# Mutating a minibinder against an archaeal AsnC/Lrp protein

The target is an AsnC/Lrp ligand binding domain-containing transcription regulator from unclassified Candidatus Bathyarchaeota, and its partner is a 75-residue minibinder. All structures and binding outcomes here are computed rather than measured.

Target sequence: MIIFIFCENLKGFLGAFCEAGFSDRLLVLKEQYYLVCHMQISVYILVQVEKGEPWRVAAEISKMQGIKTVHTVTGQYDIIVFAELDGLDVLKDIVKEMHKIEGVQHTQTAVCIP

Starting design: SSEEIIAKAVIRAINTLLAYVKGKISREEAVKKLKEIIQFIDEELEKIEEEEPKAAKQLYKAKDMIEDLIKQILQ

Predicted complex (target, then binder):
């Protein structure tokens, strides 16, 4: 994902900027780094659940912050989730919280490319 | 100052990327704007490279980051 790659490069750049002794604009650049890393992203999350639990798990997922749609589906996965999140760190937290729901076995995440 | 010049180039690149991913500008417009930033960096390097080696080094790093961004946009 282009945003993730750029965020890692920018982080390294800021480190080098600081090591070179440049401090007058470091705060402004750190603020810009924060804006990029917390920009809103759209994601689809595919969820596998234990037998007999797809609607209960879907209902629990639908209550989570940033979740826009939740559908039970046929096929390899049981639930498809669409979310709009304020950055990759939020995505990691959302996936972690999903795995705390009883019956969730596996998740796979796809970040939308505009 | 040299710090201001370096920060300006990086902030312009960030704003270009954000406009592109939000769909406000096309791929072609994004690449054009990023290349304009690289030209700005090259012009500043001509002014300061021998006199401010630390700033020049940071401008080269900014240029490399922007070139990589262009590659990512073009795949």
């Amino acid at each position: 994902m282009i945003i993730f790659i750029f965020c890692e490069n920018l982080k390294g750049f800021l480190g080098a900027f600081c090591e070179a002794g440049f401090s007058d604009r470091l705060l402004v650049l750190k603020e810009q780094y924060y804006l990029v890393c917390h920009m809103q992203i759209s994601v689809y999350i595919l969820v596998q659940v234990e037998k007999g639990e797809p609607w209960r798990v879907a209902a629990e997922i639908s209550k989570m912050q940033g979740i826009k749609t939740v559908h039970t589906v046929t096929g390899q996965y049981d639930i498809i989730v669409f979310a709009e999140l304020d950055g990759l760190d939020v995505l990691k937290d959302i996936v972690k919280e999903m795995h705390k729901i009883e019956g969730v076995q596996h998740t796979q995440t796809a970040v939308c490319i505009p | 100052s040299s710090e201001e010049i370096i920060a300006k180039a990086v902030i312009r690149a960030i704003n270009t990327l954000l406009a592109y991913v939000k769909g406000k500008i096309s791929r072609e417009e994004a690449v054009k704007k990023l290349k304009e930033i690289i030209q700005f960096i090259d012009e500043e390097l001509e002014k300061i490279e021998e006199e401010e080696p630390k700033a020049a080094k940071q401008l080269y790093k900014a240029k490399d980051m922007i070139e990589d961004l262009i590659k990512q946009i073009l795949q």

The binder lays helices 1 and 3 across a largely hydrophobic, helical surface. Along helix 1, Ile6, Val10, Ile14, Leu17 and Val21 cover a strip running from target Phe17 and Phe13 past Phe6 to Ile3 and Met39. Helix 3 adds Ala62, Met65 and Leu69 alongside. At one end, binder Glu3 hydrogen bonds to the backbone of the target's Ser23–Arg25 loop, and binder Glu4 forms a salt bridge with target Arg25.

Each variant is compared with the parent sequence, the best design up to that point. All mutations are in the binder.

## 1. Glu4 to Lys, Leu18 to Ala

Is this variant a weaker or stronger partner for the target?

Prediction: Much weaker, it appears.

Lysine puts a positive charge where Glu4 pairs with target Arg25, and alanine removes most of the side chain resting on target Met39. The binder no longer settles into a reliable position, and either mutation could be responsible.

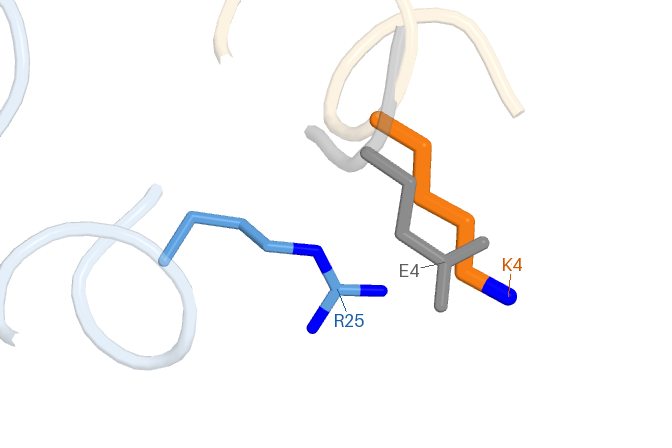
Glu4 to Lys beside target Arg25, with the old side chain gray, the new one orange and the target blue. Here and below, any dashes link polar atoms that lie close in one sampled model; the text counts only contacts that most of the models share.

## 2. Glu4 to Tyr, Leu18 to Tyr

Is the interaction likely to be reinforced by two tyrosines?

Prediction: No, likely badly undermined.

No convincing complex forms. Tyrosine cannot replace the salt bridge to target Arg25, and a ring at position 18 may fit poorly against target Met39.

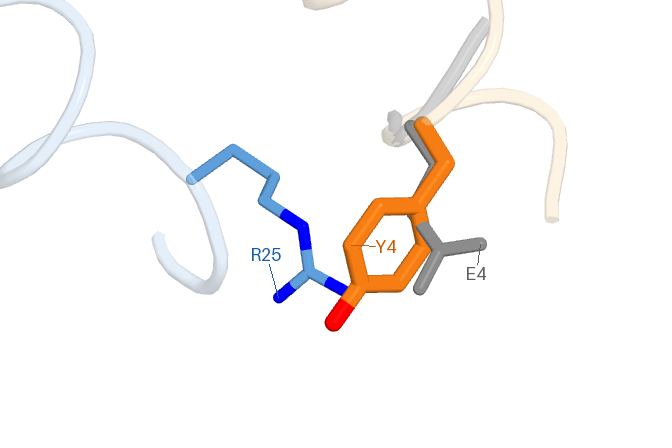
Glu4 to Tyr near target Arg25, overlaid on the parent's pose.

## 3. Ala7 to Val, Ile11 to Val, Ile14 to Thr, Leu18 to Ile

Do these mutations compromise binding?

Prediction: They don't; they strengthen it.

Val7 keeps alanine's contacts with target Arg25 and Leu29 and also reaches Phe17 and Val28. Thr14 stays on target Phe6 but trades Leu10 and Val36 for Gln32, a plausible neighbor for a small polar side chain. Val11 and Ile18 retain target Gln32 and Met39 respectively, while binder Tyr20 picks up target Ile113.

No single mutation can take the credit, and all four carry forward as the new parent sequence.

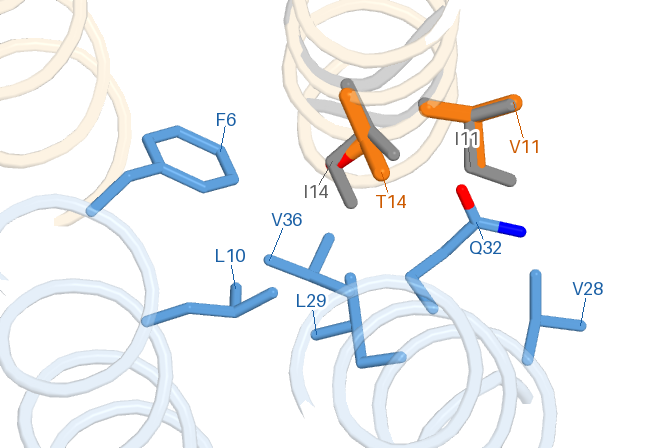
Ile14 to Thr and Ile11 to Val among target Phe6, Leu10, Leu29, Gln32 and Val36.

## 4. Val21 to Ser, Leu69 to Lys

How does this variant fare compared with the parent sequence?

Prediction: It fares far worse.

In the parent, Val21 covers target Ile3 and Met39, and Leu69 covers target Ile2 and Phe6. A hydroxyl and a charge are costly to bury against such greasy residues, which may explain why no dependable binding mode emerges.

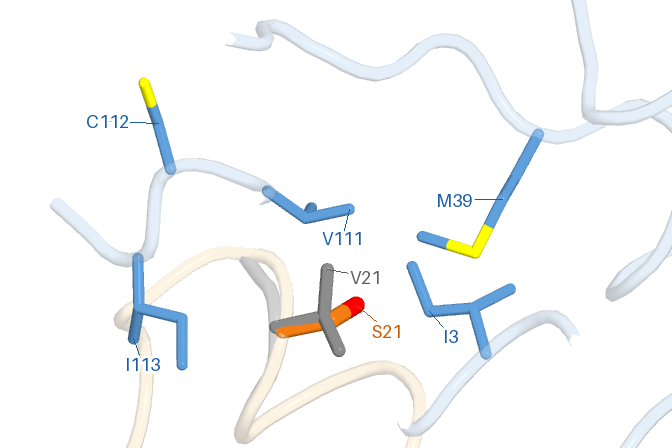
Val21 to Ser near target Ile3, Met39 and Ile113, overlaid on the parent's pose.

## 5. Glu3 to Asp, Leu17 to Glu

Does this pair make a weaker or stronger partner?

Prediction: Much weaker, it appears.

The binder's placement becomes uncertain. Aspartate may be too short to reach the target loop as Glu3 does, and Glu17 brings a charge to the spot where leucine meets target Ile2 and Phe6.

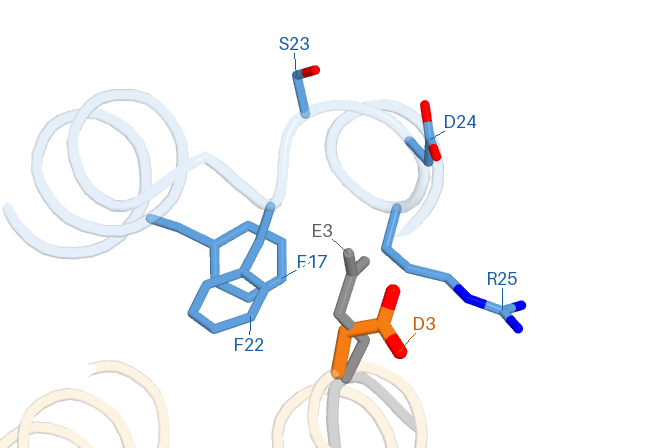
Glu3 to Asp beside target Phe17 and the Phe22–Arg25 loop.

## 6. Val10 to Phe, Gln58 to Trp

Are these aromatic residues likely to reinforce the interaction?

Prediction: No, they likely undermine it severely.

Val10 nestles against target Phe13 and Leu29, and Gln58 against target Ala16 and Phe22. Large rings may hold the surfaces apart, though there is no trustworthy structure to confirm it.

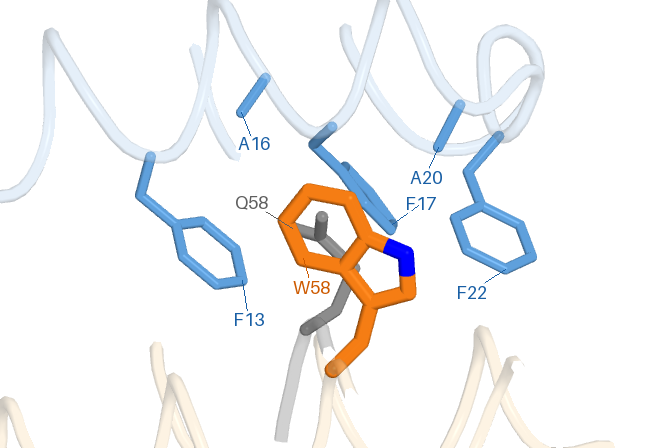
Gln58 to Trp near target Phe13, Ala16, Phe17, Ala20 and Phe22.

## 7. Leu17 to Phe, Gln58 to Arg

Does this pair compromise binding?

Prediction: Yes, binding is heavily compromised.

The complex cannot be modelled with confidence. A rigid ring may not fit leucine's place on target Ile2 and Phe6, and target Ala16 and Phe22 offer arginine no countercharge.

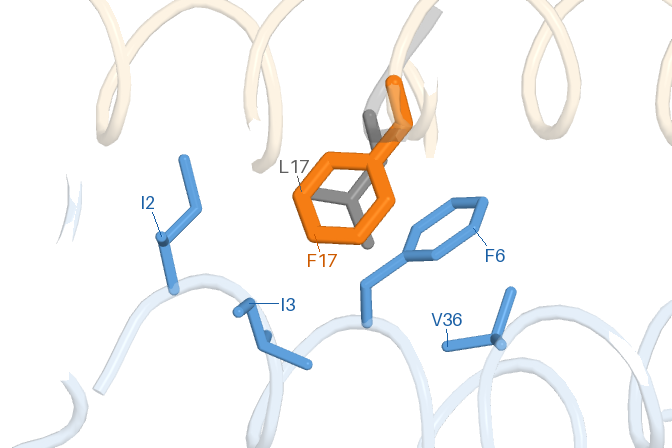
Leu17 to Phe among target Ile2, Ile3, Phe6 and Val36.

## 8. Asn15 to Glu, Leu17 to Ile, Lys22 to Asn, Lys54 to Phe

How does this combination fare against the target?

Prediction: It fares worse than the parent.

Phe54 extends lysine's contact with target Phe22 to Ala16, Phe17 and Ala20, and Ile17 keeps leucine's partners. However, Asn22 loses a hydrogen bond to the backbone of target Gln40, Glu15 loses a faint contact with target Gln32, and binder Glu3 gives up bonds to target Ser23 and Asp24. These polar losses may outweigh the added packing.

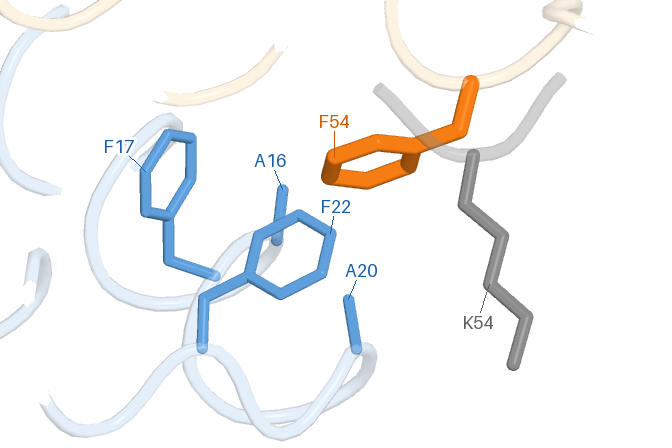
Lys54 to Phe beside target Ala16, Phe17, Ala20 and Phe22.

## 9. Glu4 to Ala, Ala55 to Gln, Leu69 to Met, Ile73 to Leu

Is this variant a weaker or stronger partner?

Prediction: Weaker, it appears.

Gln55 sits more fully on target Phe22, and Leu73 retains target Ile2. But Ala4 forfeits the salt bridge to target Arg25, Met69 keeps target Phe6 while letting go of Ile2, and binder Glu3 loses part of its hydrogen bonding to the loop. Any of these losses could matter.

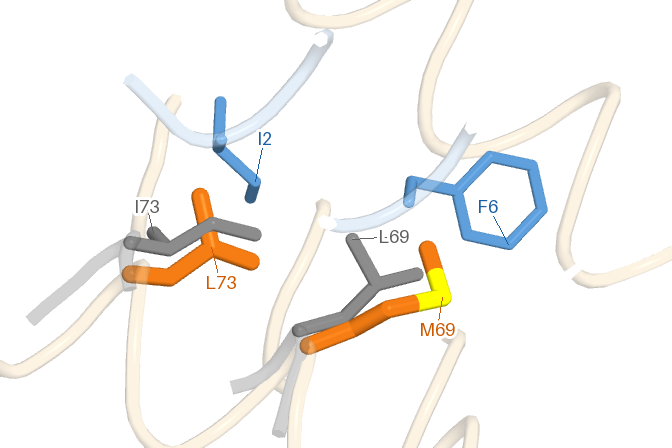
Leu69 to Met and Ile73 to Leu near target Ile2 and Phe6.

## 10. Thr14 to Ile, Lys22 to Glu, Lys54 to Glu, Gln58 to Leu

Is the interaction likely to be reinforced by this set?

Prediction: No, likely undermined.

Ile14 regains target Leu10 and Val36, and Leu58 adds target Phe13 and Phe17. The glutamates only graze the surface, giving up Lys22's bond to target Gln40 and Lys54's packing against target Phe22. The charge reversals may be the cost, or the extra hydrophobic contact may itself be unhelpful.

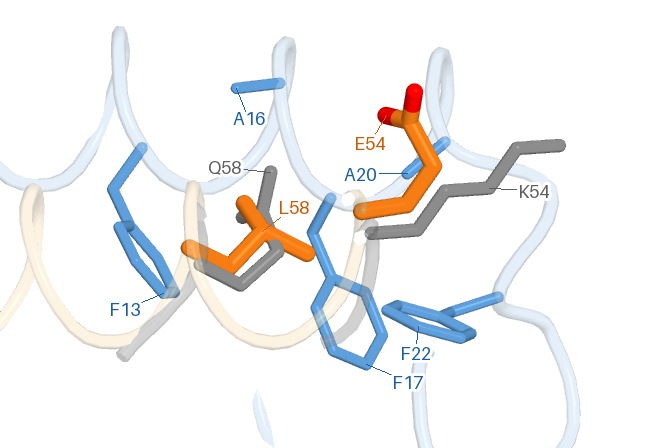
Gln58 to Leu and Lys54 to Glu near target Phe13, Ala16, Phe17, Ala20 and Phe22.

## 11. Lys54 to His, Ala62 to Arg

Do these mutations compromise binding?

Prediction: Yes, severely.

No reliable arrangement emerges. Ala62's methyl group lies directly against target Phe13, probably leaving little room for a long, charged arginine. Histidine may also disturb Lys54's contact with target Phe22.

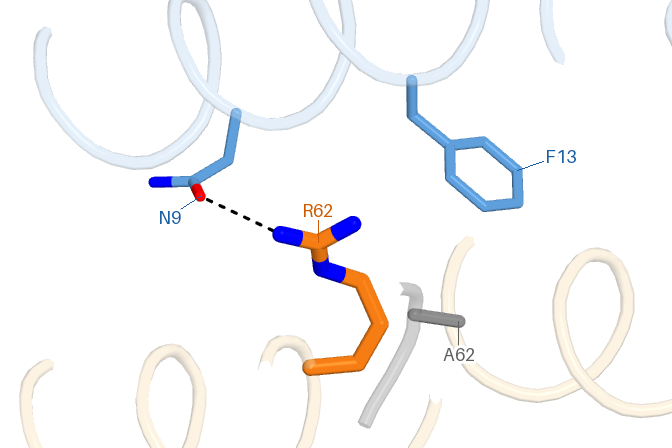
Ala62 to Arg beside target Asn9 and Phe13.

## 12. Tyr20 to Trp, Asp68 to Pro

How does this variant fare next to the parent sequence?

Prediction: It fares about equally.

Trp20 keeps target Ile113 and adds Ile2, while Pro68 drops the hydrogen bond to target Asn9. Proline also tends to strain helices, so either gains offset losses or both positions are tolerant. The parent sequence stays.

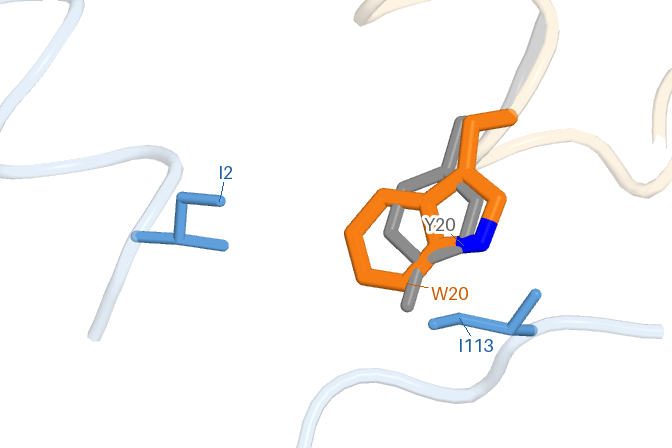
Tyr20 to Trp beside target Ile2 and Ile113.

## 13. Glu3 to Lys, Thr14 to Ala, Lys22 to Arg, Lys61 to Gln

Is the resulting binder a weaker or stronger partner?

Prediction: Much weaker, it appears.

Lysine cannot accept backbone hydrogen bonds as Glu3 can, making it a natural suspect. Yet the other mutations alter side chains touching target Phe6, Met39 and Phe13, and the complex is too uncertain to show what fails.

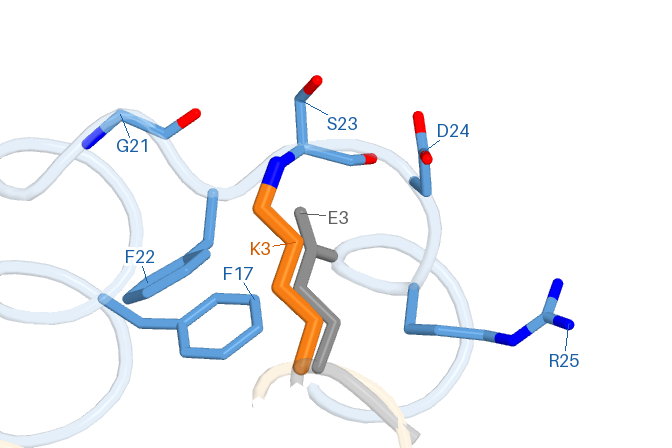
Glu3 to Lys near target Phe17 and Gly21–Arg25, overlaid on the parent's pose.

## 14. Glu4 to Phe, Leu17 to Tyr

Is this pair likely to reinforce the interaction?

Prediction: No, it likely undermines it.

Tyr17 keeps target Ile2 and Phe6, adds Ile3 and Val36, and hydrogen bonds to the Ile3 backbone. Binder Phe4 still leans on target Arg25 but cannot form the salt bridge. That loss, or strain from the larger residue at 17, may explain the decline.

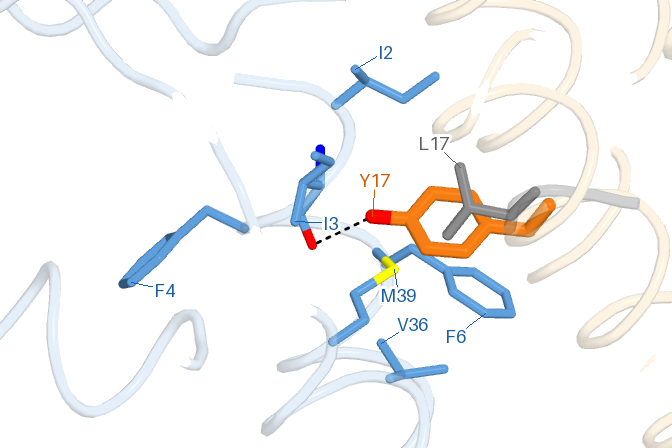
Leu17 to Tyr among target Ile2, Ile3, Phe6 and Val36.

## 15. Ile6 to Phe, Asp68 to Met

Do these mutations compromise binding?

Prediction: Yes, binding is compromised.

The new ring stays on target Phe13 and Phe17 but exchanges Phe22 for Leu29. It may nudge nearby binder Glu3, which loses its bonds to target Ser23 and Asp24. Met68 also swaps a hydrogen bond with target Asn9 for contact with target Ile5.

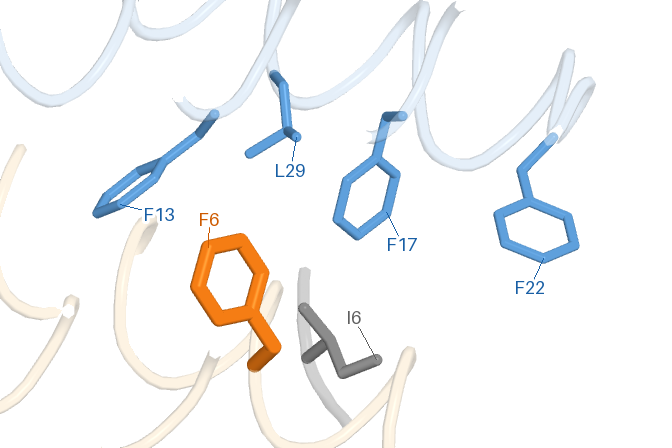
Ile6 to Phe among target Phe13, Phe17, Phe22 and Leu29.

## 16. Val7 to Ala, Ile18 to Leu

How does the binder fare with these two starting residues restored?

Prediction: About as well as the parent.

Ala7 touches only target Arg25, losing Phe17, Val28 and Leu29, while Leu18 still meets target Met39. Since this makes little difference, variant 3's gain probably owes more to Val11, Thr14 or both. The parent keeps Val7 and Ile18.

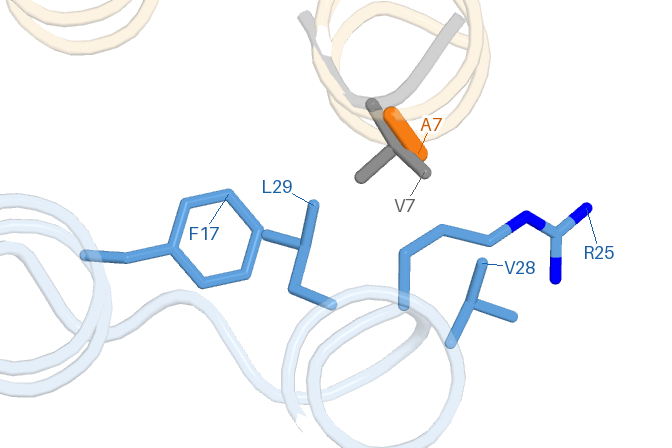
Val7 to Ala near target Phe17, Arg25, Val28 and Leu29.

## 17. Glu3 to Met, Ala55 to Phe

Is this variant a weaker or stronger partner?

Prediction: Much weaker, it appears.

Met3 still lies against target Phe17 and Phe22, and Phe55 makes fuller contact with that same Phe22 than alanine does. But methionine cannot reproduce glutamate's hydrogen bonds to the target loop. Their loss is the likeliest cause, although Phe55 may contribute.

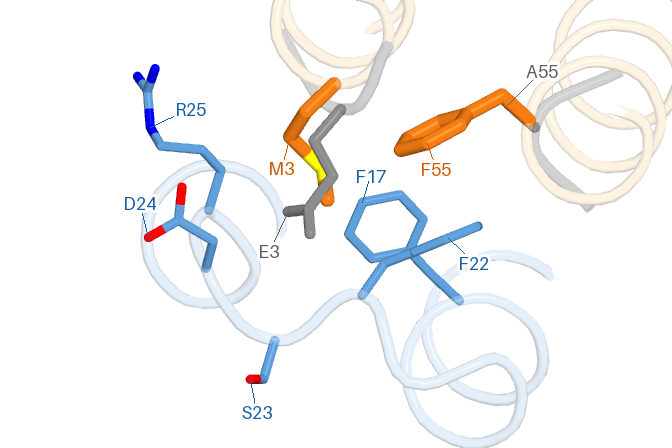
Glu3 to Met and Ala55 to Phe beside target Phe17 and the Phe22–Arg25 loop.

## 18. Asn15 to Gln, Gln58 to Ala

Is the interaction likely to be reinforced by this pair?

Prediction: Yes, likely reinforced.

Asn15 only brushes target Gln32, whereas glutamine, one carbon longer, hydrogen bonds to it. Ala58 withdraws from target Ala16 and just skims Phe13 and Phe22, perhaps letting the helices settle: binder Ile18 now reaches target Val36, and binder Lys54 target Ala20. Either mutation could supply the gain, and both join the parent sequence.

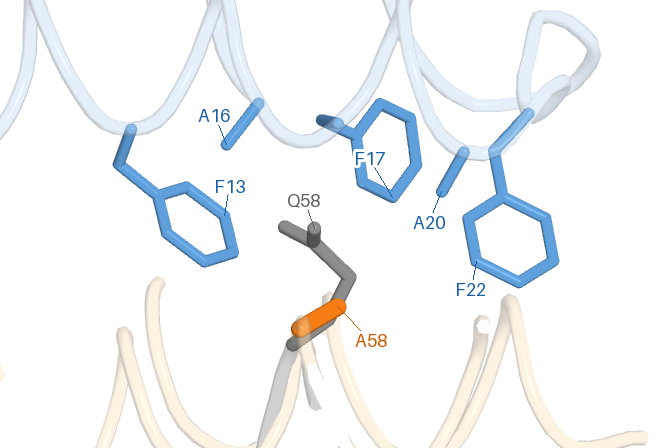
Gln58 to Ala near target Phe13, Ala16, Phe17, Ala20 and Phe22.

## 19. Ile18 to Leu, Ala58 to Ser, Lys61 to Arg, Leu69 to Phe

Does this combination compromise binding?

Prediction: Yes, severely.

Leu18 keeps target Val36 and Met39, Arg61 keeps target Phe13 and Ala16, Phe69 keeps target Ile2 and Phe6, and Ser58 stays in light contact. Elsewhere, binder Leu17 slips off target Ile2 and binder Tyr20 off target Ile113, but such modest shifts do not explain so large a drop.

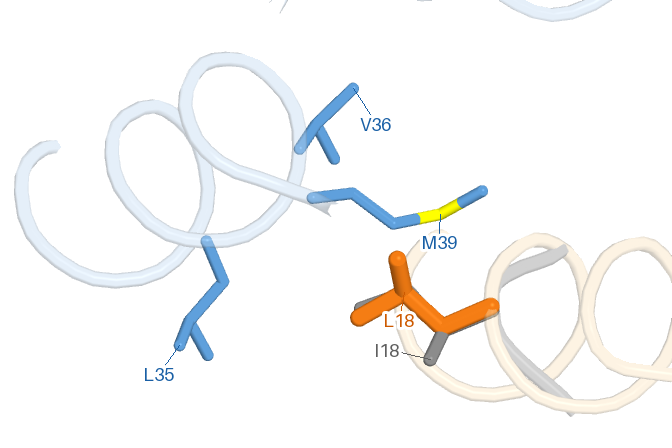
Ile18 to Leu beside target Leu35, Val36 and Met39.

## What this target wants from a binder

The best design is variant 18, predicted to bind far better than the start. It carries Ala7 to Val, Ile11 to Val, Ile14 to Thr, Asn15 to Gln, Leu18 to Ile and Gln58 to Ala.

Final design: SSEEIIVKAVVRATQTLIAYVKGKISREEAVKKLKEIIQFIDEELEKIEEEEPKAAKALYKAKDMIEDLIKQILQ

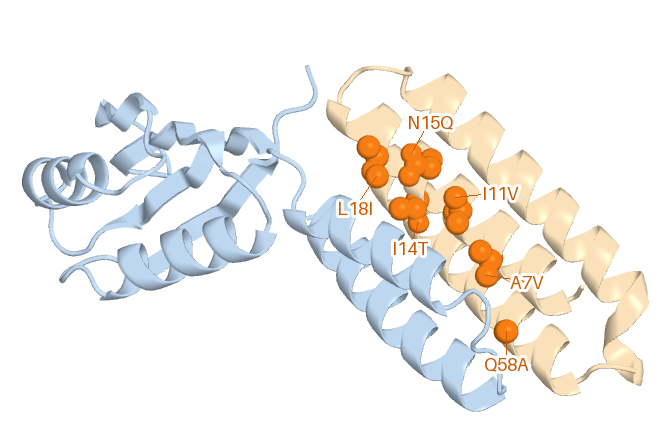
The final complex, with the target pale blue, the binder pale orange and side chains that differ from the start as orange spheres.

Because mutations always come in groups here, lessons about single positions are inferences. The predictions favor a nonaromatic hydrophobic core: binder Ile6, Val10, Ala62 and Met65 around target Phe13, and binder Leu17, Val21 and Leu69 over the patch formed by target Ile2, Ile3 and Phe6. Position 7 appears to accept alanine or valine, and position 18 leucine or isoleucine.

Around that core, they favor polar side chains with suitable reach: Glu3 for the backbone of target Ser23–Arg25, and Thr14 and Gln15, alongside Val11, for target Gln32. Alanine appears to suit position 58. Glu4 is worth keeping, since every variant replacing it fares worse, although its salt bridge is not among the final contacts.

The predictions argue against replacing Glu3, putting charges at 17, 62 or 69, and crowding positions 6, 10, 17 or 69 with aromatic rings. Extra hydrophobic contact alone is a poor guide, especially when it comes at the expense of hydrogen bonds to the target's backbone.